Q: The target is a tail protein from a viral metagenome: MATYQIGETVICSITVKDSDGALQNAATSMNVAISRYFPAASIIVAGTTAMTGGGSAGAYSYDFASAGNIAGKYRITYTAVDGTRTTIQDDEFELD

The starting antibody Fv, numbered sequentially along each chain, is: VH: QVQLVQSGAEVKKPGSSVKVSCKASGGSLFGYFISWVRQAPGQGLEWMGGIFQMFELSNYAQKFQGRVTITADESTSTAYMELSSLRSEDTAVYYCARQPLGEESGNALSIWGQGTMVTVSS VL: DIQMTQSPSTLSASVGDRVTITCRASQSIQGDLAWYQQKPGKAPKLLIYKASKLQSGVPSRFSGSGSGTEFTLTISSLQPDDFATYYCQQDLPIPYTFGGGTKVEIK

The predicted pose of the binder on its target:
């Protein structure tokens, strides 16, 4: 779990792969949510937030400006939609 | 077509609480962020808070922190906003509004309830 | 919290006029801005999302522009149905915030 100082940009990154493990862009959407789960649970970035990317490499990112947030433990949730398929993957970080 | 239908108007005394409901018809709350926005007579729009139903997690505007609780019940497709310690300044129309999942509209509030008038009389 | 400052607060115009409303954010919100129209007794209606994208069913005389901290809503030729109050809103970091509104009145 990476640790950042409040005020830093947390770069949320993910790559999308097809069923054969090759890099592939999401066909419909690539979204990110950020929530805090400690010390108190809250939603920080709504899960309808679009990520940047989707060129030939299947790479997506979102720059989270952490200023104005409290110290704690945070979860990143990535949601990829490809036609009728939805894939959800999580990551975590800490703000000091 | 999803519609948001809110509970009826309420008249409350200072110091009491109000709980407004917002039912989604023609769809579910899963994967959506439900916002609550109020508007005092002759005033602008004020975002109060919202809930992301997929995680059952909420966030509140600083002004309402400690007085507002936003919840949702997926089995009935209904979100709730409860405001406690009511004051005359809380007299307003209260709206629920929804953001769809996906790239269309993004986080914009594309679907609104009809509004619920809450009057706090001393 | 991000402050949204909207101007003018009231605007008088005639049918056919070009109308421009501005909205300023207290810090960069990139393109995460929506515009809403509201008529008395009605819920707000989404017009523009992501600063410049027209919501489905909204007439093409409405357009939005800007990024960062400065945004505009333009009505190219005002119609009778367009006399209303307009709000901007930033919609990415929570808490979301609205501008104070611009009432467009008939001259």
């Amino acid at each position: 779990m990476a640790t950042y100082q409040i005020g830093e940009t947390v770069i949320c990154s993910i790559t999308v792969k097809d069923s054969d493990g090759a890099l592939q862009n999401a066909a419909t959407s690539m979204n990110v949510a950020i929530s805090r789960y400690f010390p108190a649970a809250s939603i920080i970035v709504a899960g309808t937030t679009a990520m940047t990317g989707g060129g030939s490499a299947g790479a997506y990112s979102y720059d989270f400006a952490s200023a104005g947030n409290i110290a704690g433990k945070y979860r990143i949730t990535y949601t990829a939609v490809d036609g009728t398929r939805t894939t959800i993957q999580d990551d975590e970080f800490e703000l000091d | 077509q999803v519609q948001l239908v809110q509970s009826g108007a309420e008249v409350k005394k200072p110091g009491s609480s109000v709980k407004v409901s917002c039912k989604a018809s023609g769809g579910s709350l899963f994967g959506y962020f439900i916002s609550w926005v109020r508007q005092a007579p002759g005033q602008g729009l004020e975002w109060m808070g919202g809930i992301f139903q997929m995680f059952e997690l909420s966030n509140y505007a600083q002004k309402f922190q400690g007085r507002v609780t936003i919840t949702a019940d997926e089995s009935t497709s209904t979100a709730y906003m409860e405001l406690s310690s009511l004051r005359s300044e809380d007299t307003a129309v209260y709206y629920c509004a929804r953001q769809p999942l996906g790239e269309e509209s993004g986080n914009a509030l594309s679907i609104w309830g009809q509004g619920t008038m809450v009057t706090v009389s001393s | 919290d991000i402050q949204m400052t909207q101007s003018p607060s009231t605007l008088s115009a005639s049918v056919g006029d070009r109308v421009t409303i501005t909205c300023r954010a207290s810090q960069s919100i990139q393109g995460d801005l929506a515009w809403y129209q509201q008529k008395p007794g009605k819920a707000p209606k989404l017009l523009i999302y992501k600063a410049s994208k027209l919501q489905s069913g909204v007439p093409s005389r409405f357009s939005g522009s800007g990024s960062g901290t400065e945004f505009t809503l333009t009505i190219s030729s005002l119609q009778p149905d367009d006399f209303a109050t307009y709000y901007c809103q930033q919609d990415l970091p929570i808490p979301y915030t609205f501008g104070g509104g611009t009432k467009v009145e008939i001259k």

A: Every structure and binding effect here is a model prediction, not an experimental finding.

Q: Is a candidate with VH Leu57 to Phe, Pro100 to Ile and Leu101 to Val likely to hurt the interaction?

A: Yes, it is predicted to hurt, so the starting sequence remains the working design. VH Leu57 in CDR-H2 lies against target Ala41, Ser42 and Ile43. In CDR-H3, VH Leu101 rests on target Thr48, which VH Pro100 grazes. Reshaping these nonpolar side chains may spoil their fit, but the candidate has no reliable pose to show how.

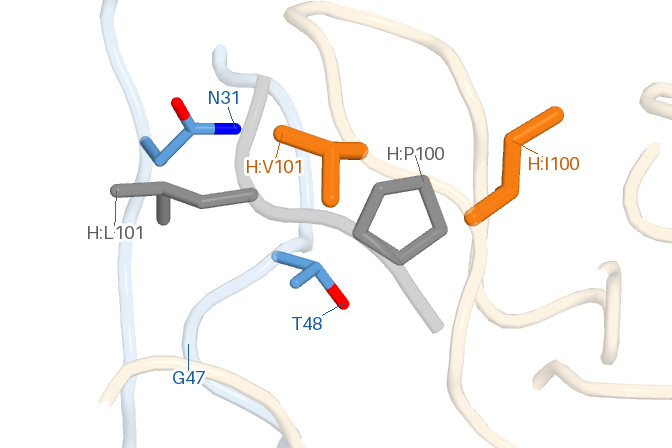
VH Leu101 to Val and Pro100 to Ile are overlaid on the earlier pose, with old side chains gray, new ones orange and target Asn31, Gly47 and Thr48 blue. Only one of the repeated predictions is pictured each time, with dashes for its possible hydrogen bonds; the text goes by what most predictions agree on, which may be fewer bonds.

Q: What verdict would you give VH Phe55 to Leu, Gln99 to Thr and Gly106 to Ser?

A: Favourable; predicted binding goes up, and this becomes the working design. The smaller VH Leu55 in CDR-H2 keeps target Thr77 but gives up target Ala33, which VH Phe52 picks up. In CDR-H3, VH Thr99 still rests on target Thr48 and VH Ser106 only brushes it. VL Ile94 loses a backbone hydrogen bond to target Ile44. These mixed changes single out no cause for the gain.

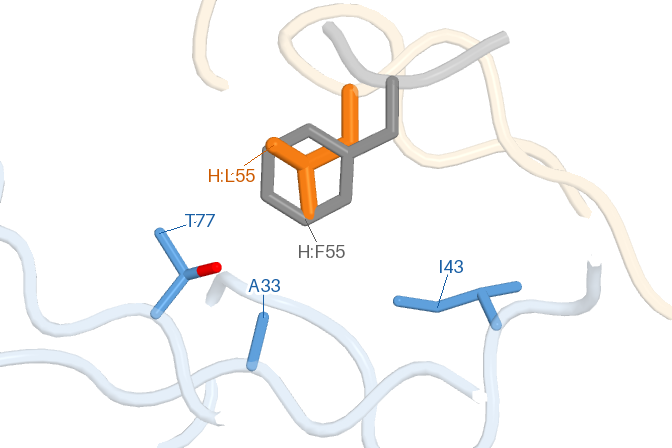
VH Phe55 to Leu is shown with target Ala33, Ile43 and Thr77.

Q: Assume VH Tyr32 to His and Ser58 to Ala are introduced. Is binding predicted to drop?

A: No, it is predicted to rise, and both carry forward. VH Tyr32 in CDR-H1 grazes target Thr48, while histidine makes no lasting contact. VH position 58 in CDR-H2 hydrogen-bonds to target Ser42 and Ile43 through its backbone, so both bonds survive removal of the hydroxyl. The contacts do not explain the improvement.

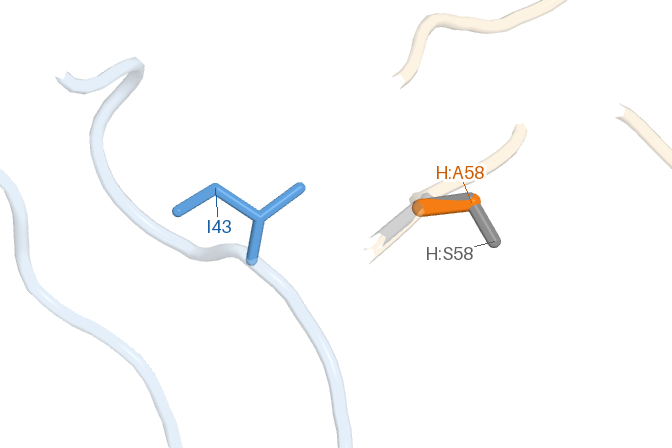
VH Ser58 to Ala is shown beside target Ile43.

Q: Do VH Leu57 to Trp, VH Gly102 to Arg and VL Ile94 to Arg bring stronger binding than the working design's?

A: No, predicted binding weakens sharply, with no dependable pose. VL Ile94 in CDR-L3 sits against the nonpolar target stretch from Ile43 to Ala46, probably a poor place for arginine's charge. Tryptophan may crowd the site of VH Leu57, and replacing flexible VH Gly102 may disturb its backbone hydrogen bond to target Asn31.

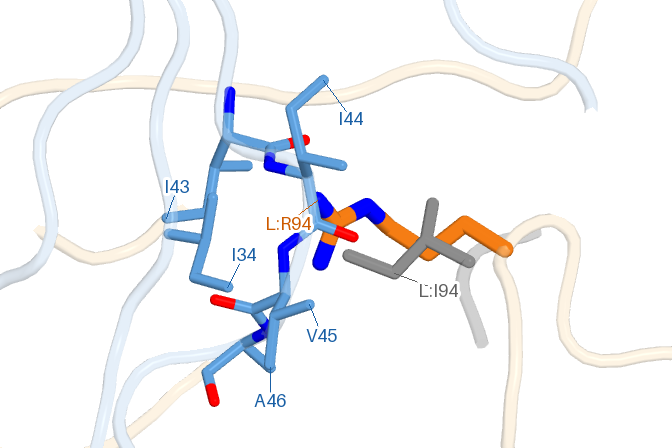
VL Ile94 to Arg is overlaid on the earlier pose near target Ile43, Ile44, Val45 and Ala46.

Q: Would you expect VH Ser106 to Thr, VH Asn107 to Tyr and VL Tyr96 to Val to destabilise the complex?

A: Yes, the modelled complex is greatly destabilised, and its geometry is uncertain. In the working design's CDR-H3, VH Ser106 hydrogen-bonds to the backbone of target Thr48 and Ala50, and VH Asn107 bonds to target Thr48 and Thr49. A bulky tyrosine probably cannot reproduce the small amide's bonds. VL Tyr96 in CDR-L3 only skims target Ala46.

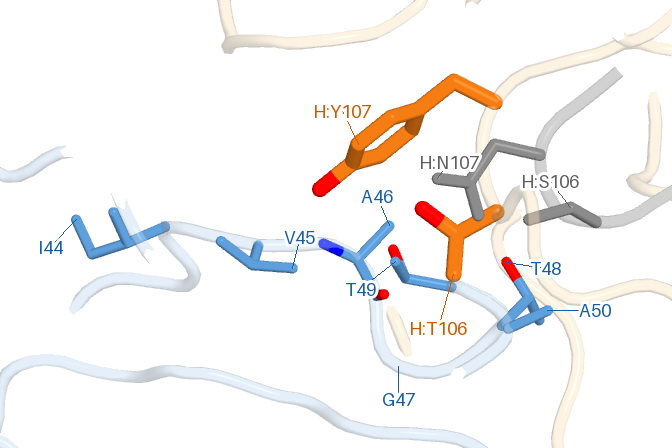
VH Ser106 to Thr and Asn107 to Tyr are overlaid on the earlier pose near target Thr48, Thr49 and Ala50.

Q: Could VH Glu103 to Pro and VL Ile94 to Ala weaken the interaction?

A: Yes, they are predicted to weaken it greatly, and no trustworthy pose emerges. Alanine is probably too short to cover target Ile43 through Ala46 as VL Ile94 does. VH Glu103 has no stable contact, though proline could restrict the shape of CDR-H3.

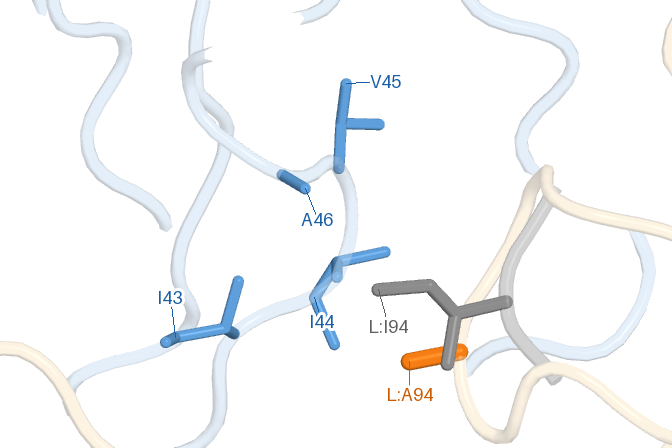
VL Ile94 to Ala is shown with target Ile43 through Ala46.

Q: Are VH Gly50 to Met, Pro100 to Ser and Leu101 to Thr likely to hurt binding?

A: Yes, the predicted loss is large. VH Leu101 now lies against target Asn31, Thr79 and Val81, which a shorter, more polar threonine may cover poorly. VH Gly50 in CDR-H2 just reaches target Ile43 and may lack room for methionine, while VH Pro100 grazes target Thr48. Without a reliable pose, these remain inferences.

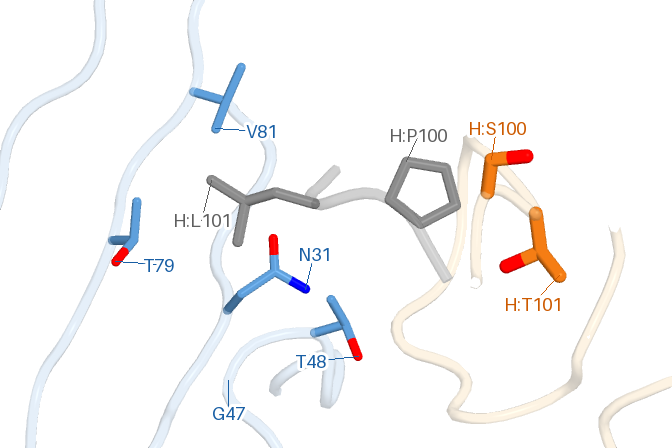
VH Leu101 to Thr and Pro100 to Ser are overlaid on the earlier pose near target Asn31, Thr48, Thr79 and Val81.

Q: What is your verdict on VH Phe33 to Ile, VH Asn107 to Tyr and VL Tyr96 to Phe?

A: Very unfavourable; computed binding falls steeply, and the candidate cannot be placed with confidence. The VH Phe33 ring in CDR-H1 covers target Ile43 and Ala46. Losing it could be costly, as could losing the VH Asn107 bonds to target Thr48 and Thr49. VL Tyr96, near target Ala46, gives up only a hydroxyl.

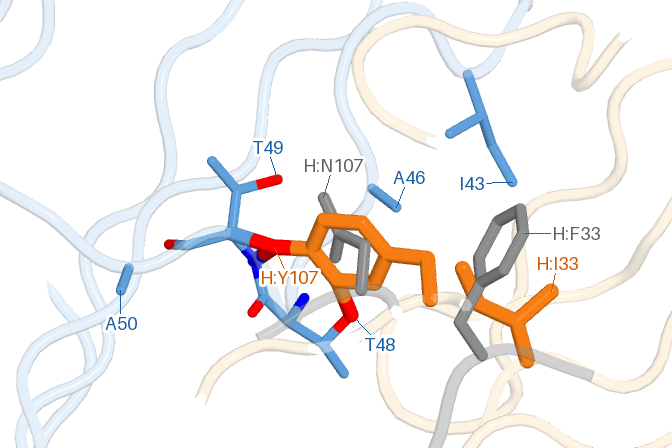
VH Asn107 to Tyr and Phe33 to Ile are shown with target Ile43, Ala46, Thr48 and Thr49.

Q: Suppose a candidate has VH Phe52 to Leu, Ala58 to Tyr and Asn107 to Asp. Is binding predicted to drop?

A: Yes, it is predicted to drop a long way, leaving the pose unresolved. VH Phe52 in CDR-H2 spans target Ala33, Ile43 and Gly47, and leucine offers less surface. Aspartate matches VH Asn107 in size, but its charged side chain cannot donate hydrogen bonds, which may matter beside target Thr48 and Thr49. Tyrosine might also disturb the backbone bonds of VH Ala58.

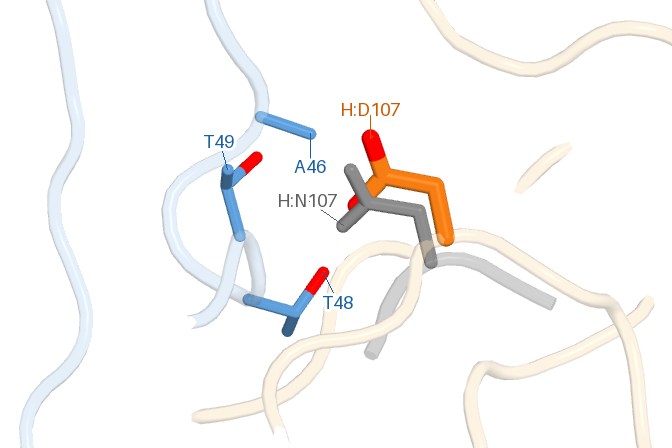
VH Asn107 to Asp is overlaid on the earlier pose near target Ala46, Thr48 and Thr49.

Q: Does VH Gly31 to Leu with VL Ile94 to Ala strengthen binding?

A: No, predicted binding is far weaker, with no credible pose. VH Gly31 in CDR-H1 has only glancing contact with target Thr48, whereas VL Ile94 covers target Ile43 through Ala46. Both candidates with VL Ala94 fare badly, suggesting lost nonpolar packing, though neither isolates it.

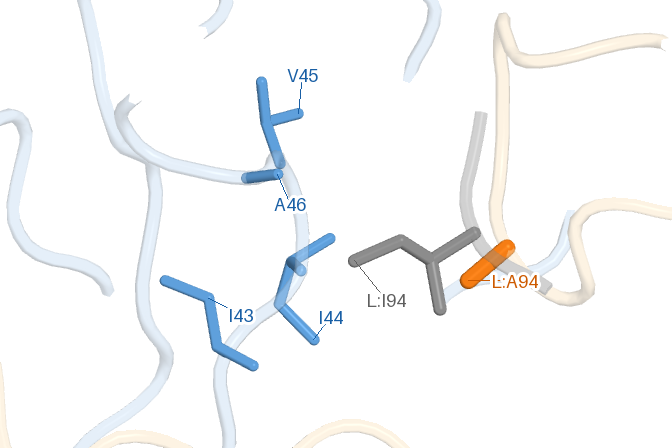
VL Ile94 to Ala is overlaid on the earlier pose beside target Ile43 through Ala46.

Q: Would you expect VH Gly31 to Leu, VH Pro100 to Gln and VL Pro93 to Asn to destabilise the complex?

A: No, it is predicted to be more stable, and this becomes the working design. VH Leu31 supplies a side chain that reaches target Thr79. VH Gln100 still only brushes target Thr48, and VL position 93 in CDR-L3 has no steady contact either way.

Hydrogen bonds appear from VH Thr99 and the VH Ser106 backbone to target Thr48, and from VH Ser105 to target Asn31. Meanwhile VH Leu55 loses its packing on target Thr77, as does VH Leu101 on target Asn31 and Thr79. CDR-H3 may settle differently without proline, but the credit belongs to the combination. The tolerance of VH Leu31 here also casts more suspicion on VL Ala94.

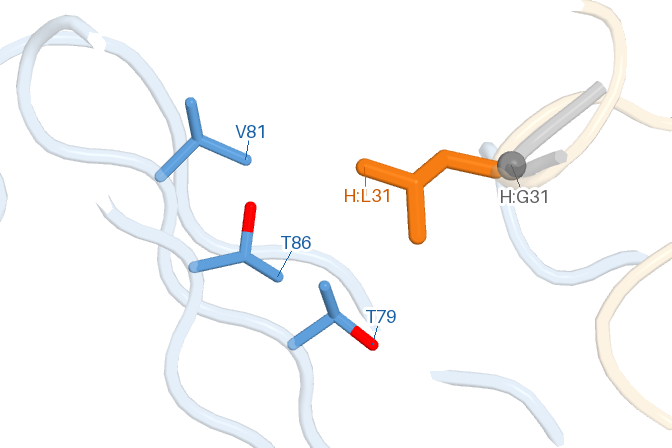
VH Gly31 to Leu is shown with target Thr79, Val81 and Thr86.

Q: Could VH Leu29 to Ile, Thr99 to Ser and Glu103 to Pro weaken the interaction?

A: Yes, the modelled interaction is weaker. VH Ser99 keeps the hydrogen bond to target Thr48 but loses the packing, plausibly for want of threonine's methyl group. VH Pro103, which has no backbone NH, loses the backbone bond that glutamate now makes with target Thr28. VH position 29 in CDR-H1 stays out of steady contact.

Elsewhere, VH Leu31 loses target Thr79 and VH Ser106 its backbone bonding to target Thr48. Contacts regained by VH Leu55 and VL Ile94 apparently do not compensate.

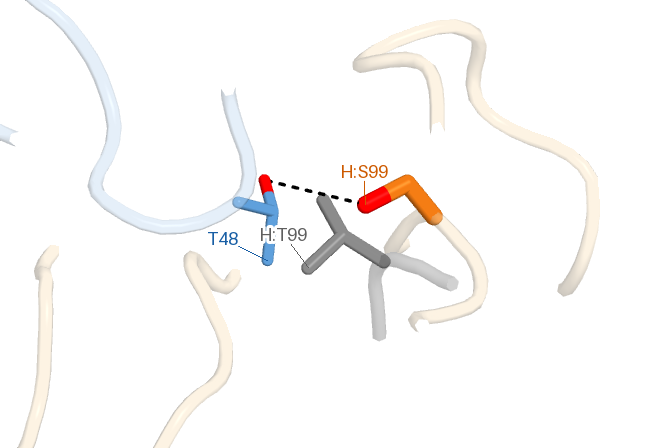
VH Thr99 to Ser is shown beside target Thr48.

Q: Are VH Phe30 to Arg, VH Gln53 to Leu and VL Leu92 to Tyr likely to hurt binding?

A: No, they are predicted to help, and all three join the working design. None of the old residues touches the target consistently. VH Arg30 in CDR-H1 now grazes target Ile88, VL Tyr92 in CDR-L3 grazes target Ala65, and VH Leu53 in CDR-H2 finds no steady partner. Such faint contacts leave the gain unexplained.

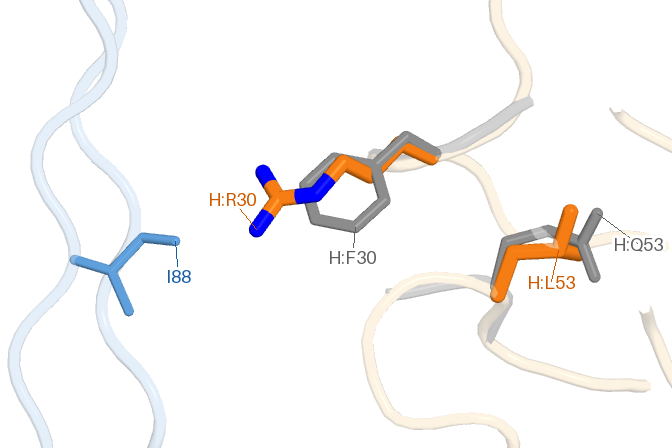
VH Phe30 to Arg and Gln53 to Leu are shown with target Ile88.

Q: How would you judge VH Phe33 to Leu, Ser105 to Trp and Ser106 to Leu?

A: Unfavourable; predicted binding falls greatly. VH Leu33 keeps target Ala46 but loses target Ile43. VH Trp105 lies against target Ser29, Asn31 and Thr48 but gives up serine's hydrogen bond to that asparagine, and VH Leu106 loses the backbone bond to target Thr48. Added bulk seems a poor exchange for the phenyl ring and these polar contacts.

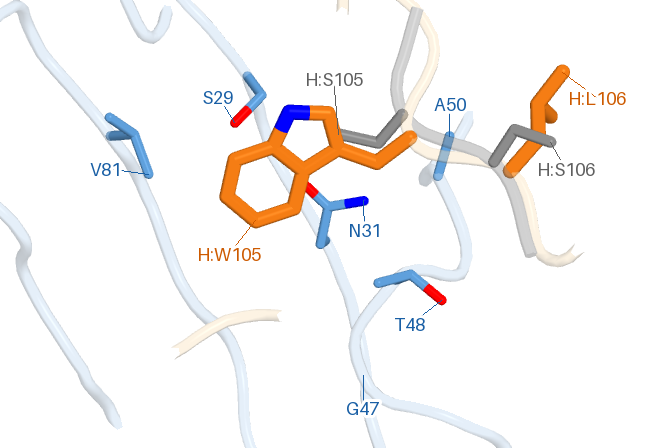
VH Ser105 to Trp and Ser106 to Leu are shown with target Ser29, Asn31 and Thr48.

Q: With VH His32 to Gln, Phe33 to Val and Met54 to Ile, is binding predicted to drop?

A: Yes, a large drop is predicted, with no settled pose. Valine probably cannot bridge target Ile43 and Ala46 as VH Phe33 does. Branched isoleucine may also fit target Ile88 less well than flexible VH Met54 in CDR-H2. VH His32 only skims target Thr48.

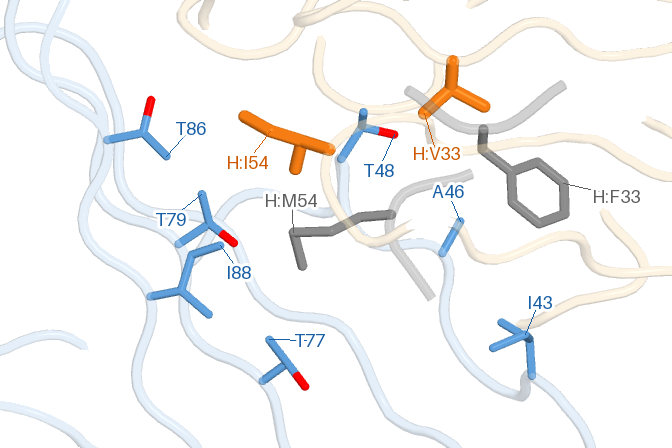
VH Phe33 to Val and Met54 to Ile are shown with target Ile43, Ala46 and Ile88.

Q: Do VH Gly50 to Pro, Met54 to Ile and Leu101 to Phe give stronger binding?

A: No, computed binding is much weaker, and the new contacts are uncertain. Proline could distort the backbone at VH Gly50, beside target Ile43, and the VH Met54 contact with target Ile88 is again at risk. VH Leu101 now only brushes target Ser29, Asn31 and Thr48, so a ring's effect there is unclear.

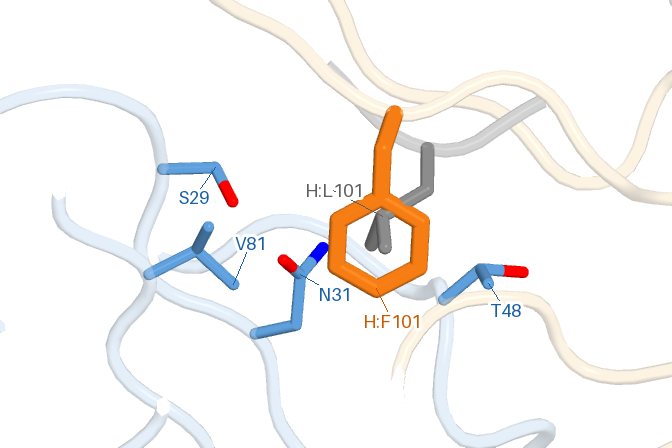
VH Leu101 to Phe is shown with target Ser29, Asn31, Thr48 and Val81.

Q: Would VH Arg30 to Pro, Asn59 to Leu and Asn107 to Tyr destabilise the complex?

A: Yes, severe destabilisation is predicted, without a dependable pose. VH Asn59 in CDR-H2 hydrogen-bonds to target Ser42 and the target Ile43 backbone, which leucine's side chain cannot do. Tyrosine again probably disrupts the VH Asn107 bonds, and proline may reshape CDR-H1.

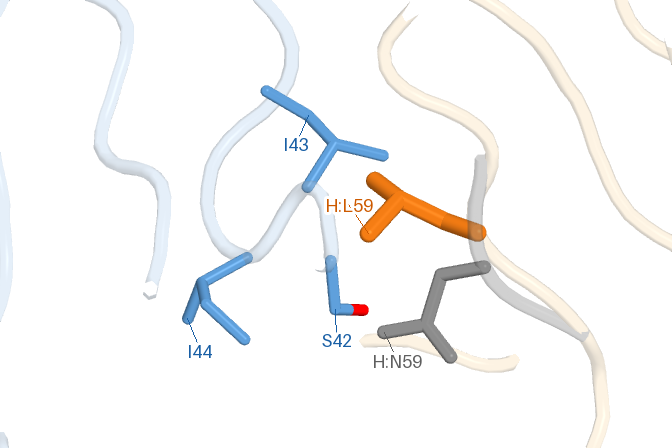
VH Asn59 to Leu is overlaid on the earlier pose near target Ser42, Ile43 and Ile44.

Q: Could VH Phe52 to Ile, Thr99 to Val and Asn107 to Gln weaken the interaction?

A: Yes, it is predicted to be far weaker, with no convincing pose. Isoleucine lacks the VH Phe52 ring that covers target Ala33, Ile43 and Gly47. Valine mimics the shape of VH Thr99 without its hydroxyl for target Thr48. Glutamine extends the VH Asn107 amide by one carbon, perhaps misaligning it with target Thr48 and Thr49.

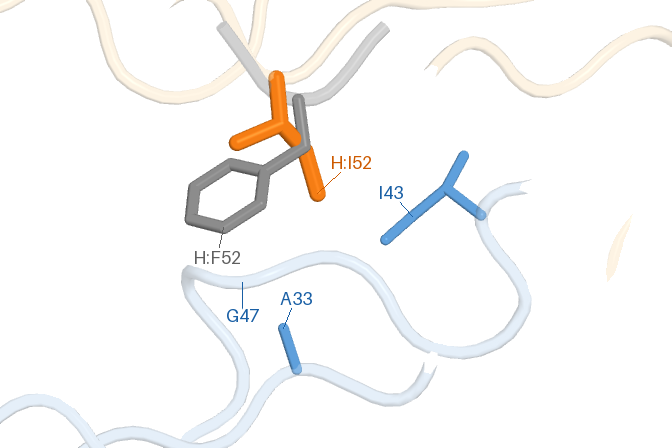
VH Phe52 to Ile is overlaid on the earlier pose near target Ala33, Ile43 and Gly47.

Q: Which design comes out best overall?

A: The one carrying VH Phe30 to Arg, Gly31 to Leu, Tyr32 to His, Gln53 to Leu, Phe55 to Leu, Ser58 to Ala, Gln99 to Thr, Pro100 to Gln and Gly106 to Ser, with VL Leu92 to Tyr and Pro93 to Asn. It is predicted to bind far better than the start, through a confidently modelled interface.

Its sequence is: VH: QVQLVQSGAEVKKPGSSVKVSCKASGGSLRLHFISWVRQAPGQGLEWMGGIFLMLELANYAQKFQGRVTITADESTSTAYMELSSLRSEDTAVYYCARTQLGEESSNALSIWGQGTMVTVSS VL: DIQMTQSPSTLSASVGDRVTITCRASQSIQGDLAWYQQKPGKAPKLLIYKASKLQSGVPSRFSGSGSGTEFTLTISSLQPDDFATYYCQQDYNIPYTFGGGTKVEIK

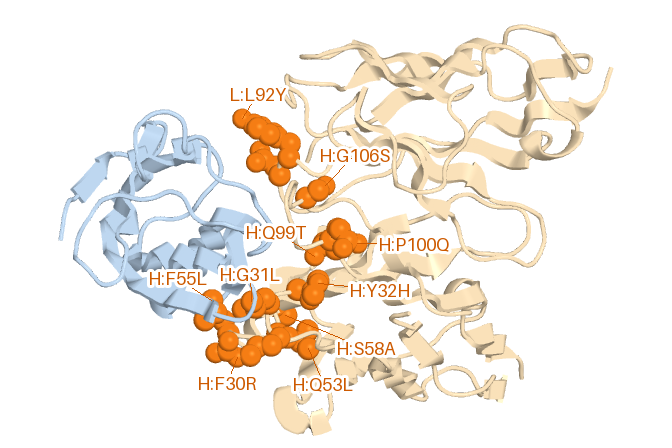
The whole final complex is shown with the target pale blue, the binder pale orange and side chains that differ from the start as orange spheres.

Q: What does this target want from a binder?

A: The predictions favour nonpolar cover around target Ile43 and Ala46, from aromatic VH Phe33, VH Phe52 and VL Tyr96 and aliphatic VH Leu57 and VL Ile94. VH Leu31 and Met54 extend that cover to target Thr79 and Ile88.

They also favour compact hydrogen-bonding residues: VH Asn59 and the VH Ala58 backbone for target Ser42 and Ile43, VH Thr99 and the VH Ser106 backbone for target Thr48, VH Asn107 for target Thr48 and Thr49, and VH Ser105 for target Asn31.

They argue against replacing either phenylalanine with an aliphatic residue, shrinking or charging VL Ile94, enlarging VH Gly50, Leu57 or the two serines, and exchanging VH Asn107 even for a close relative. Because the substitutions come in groups, each of these preferences is an inference.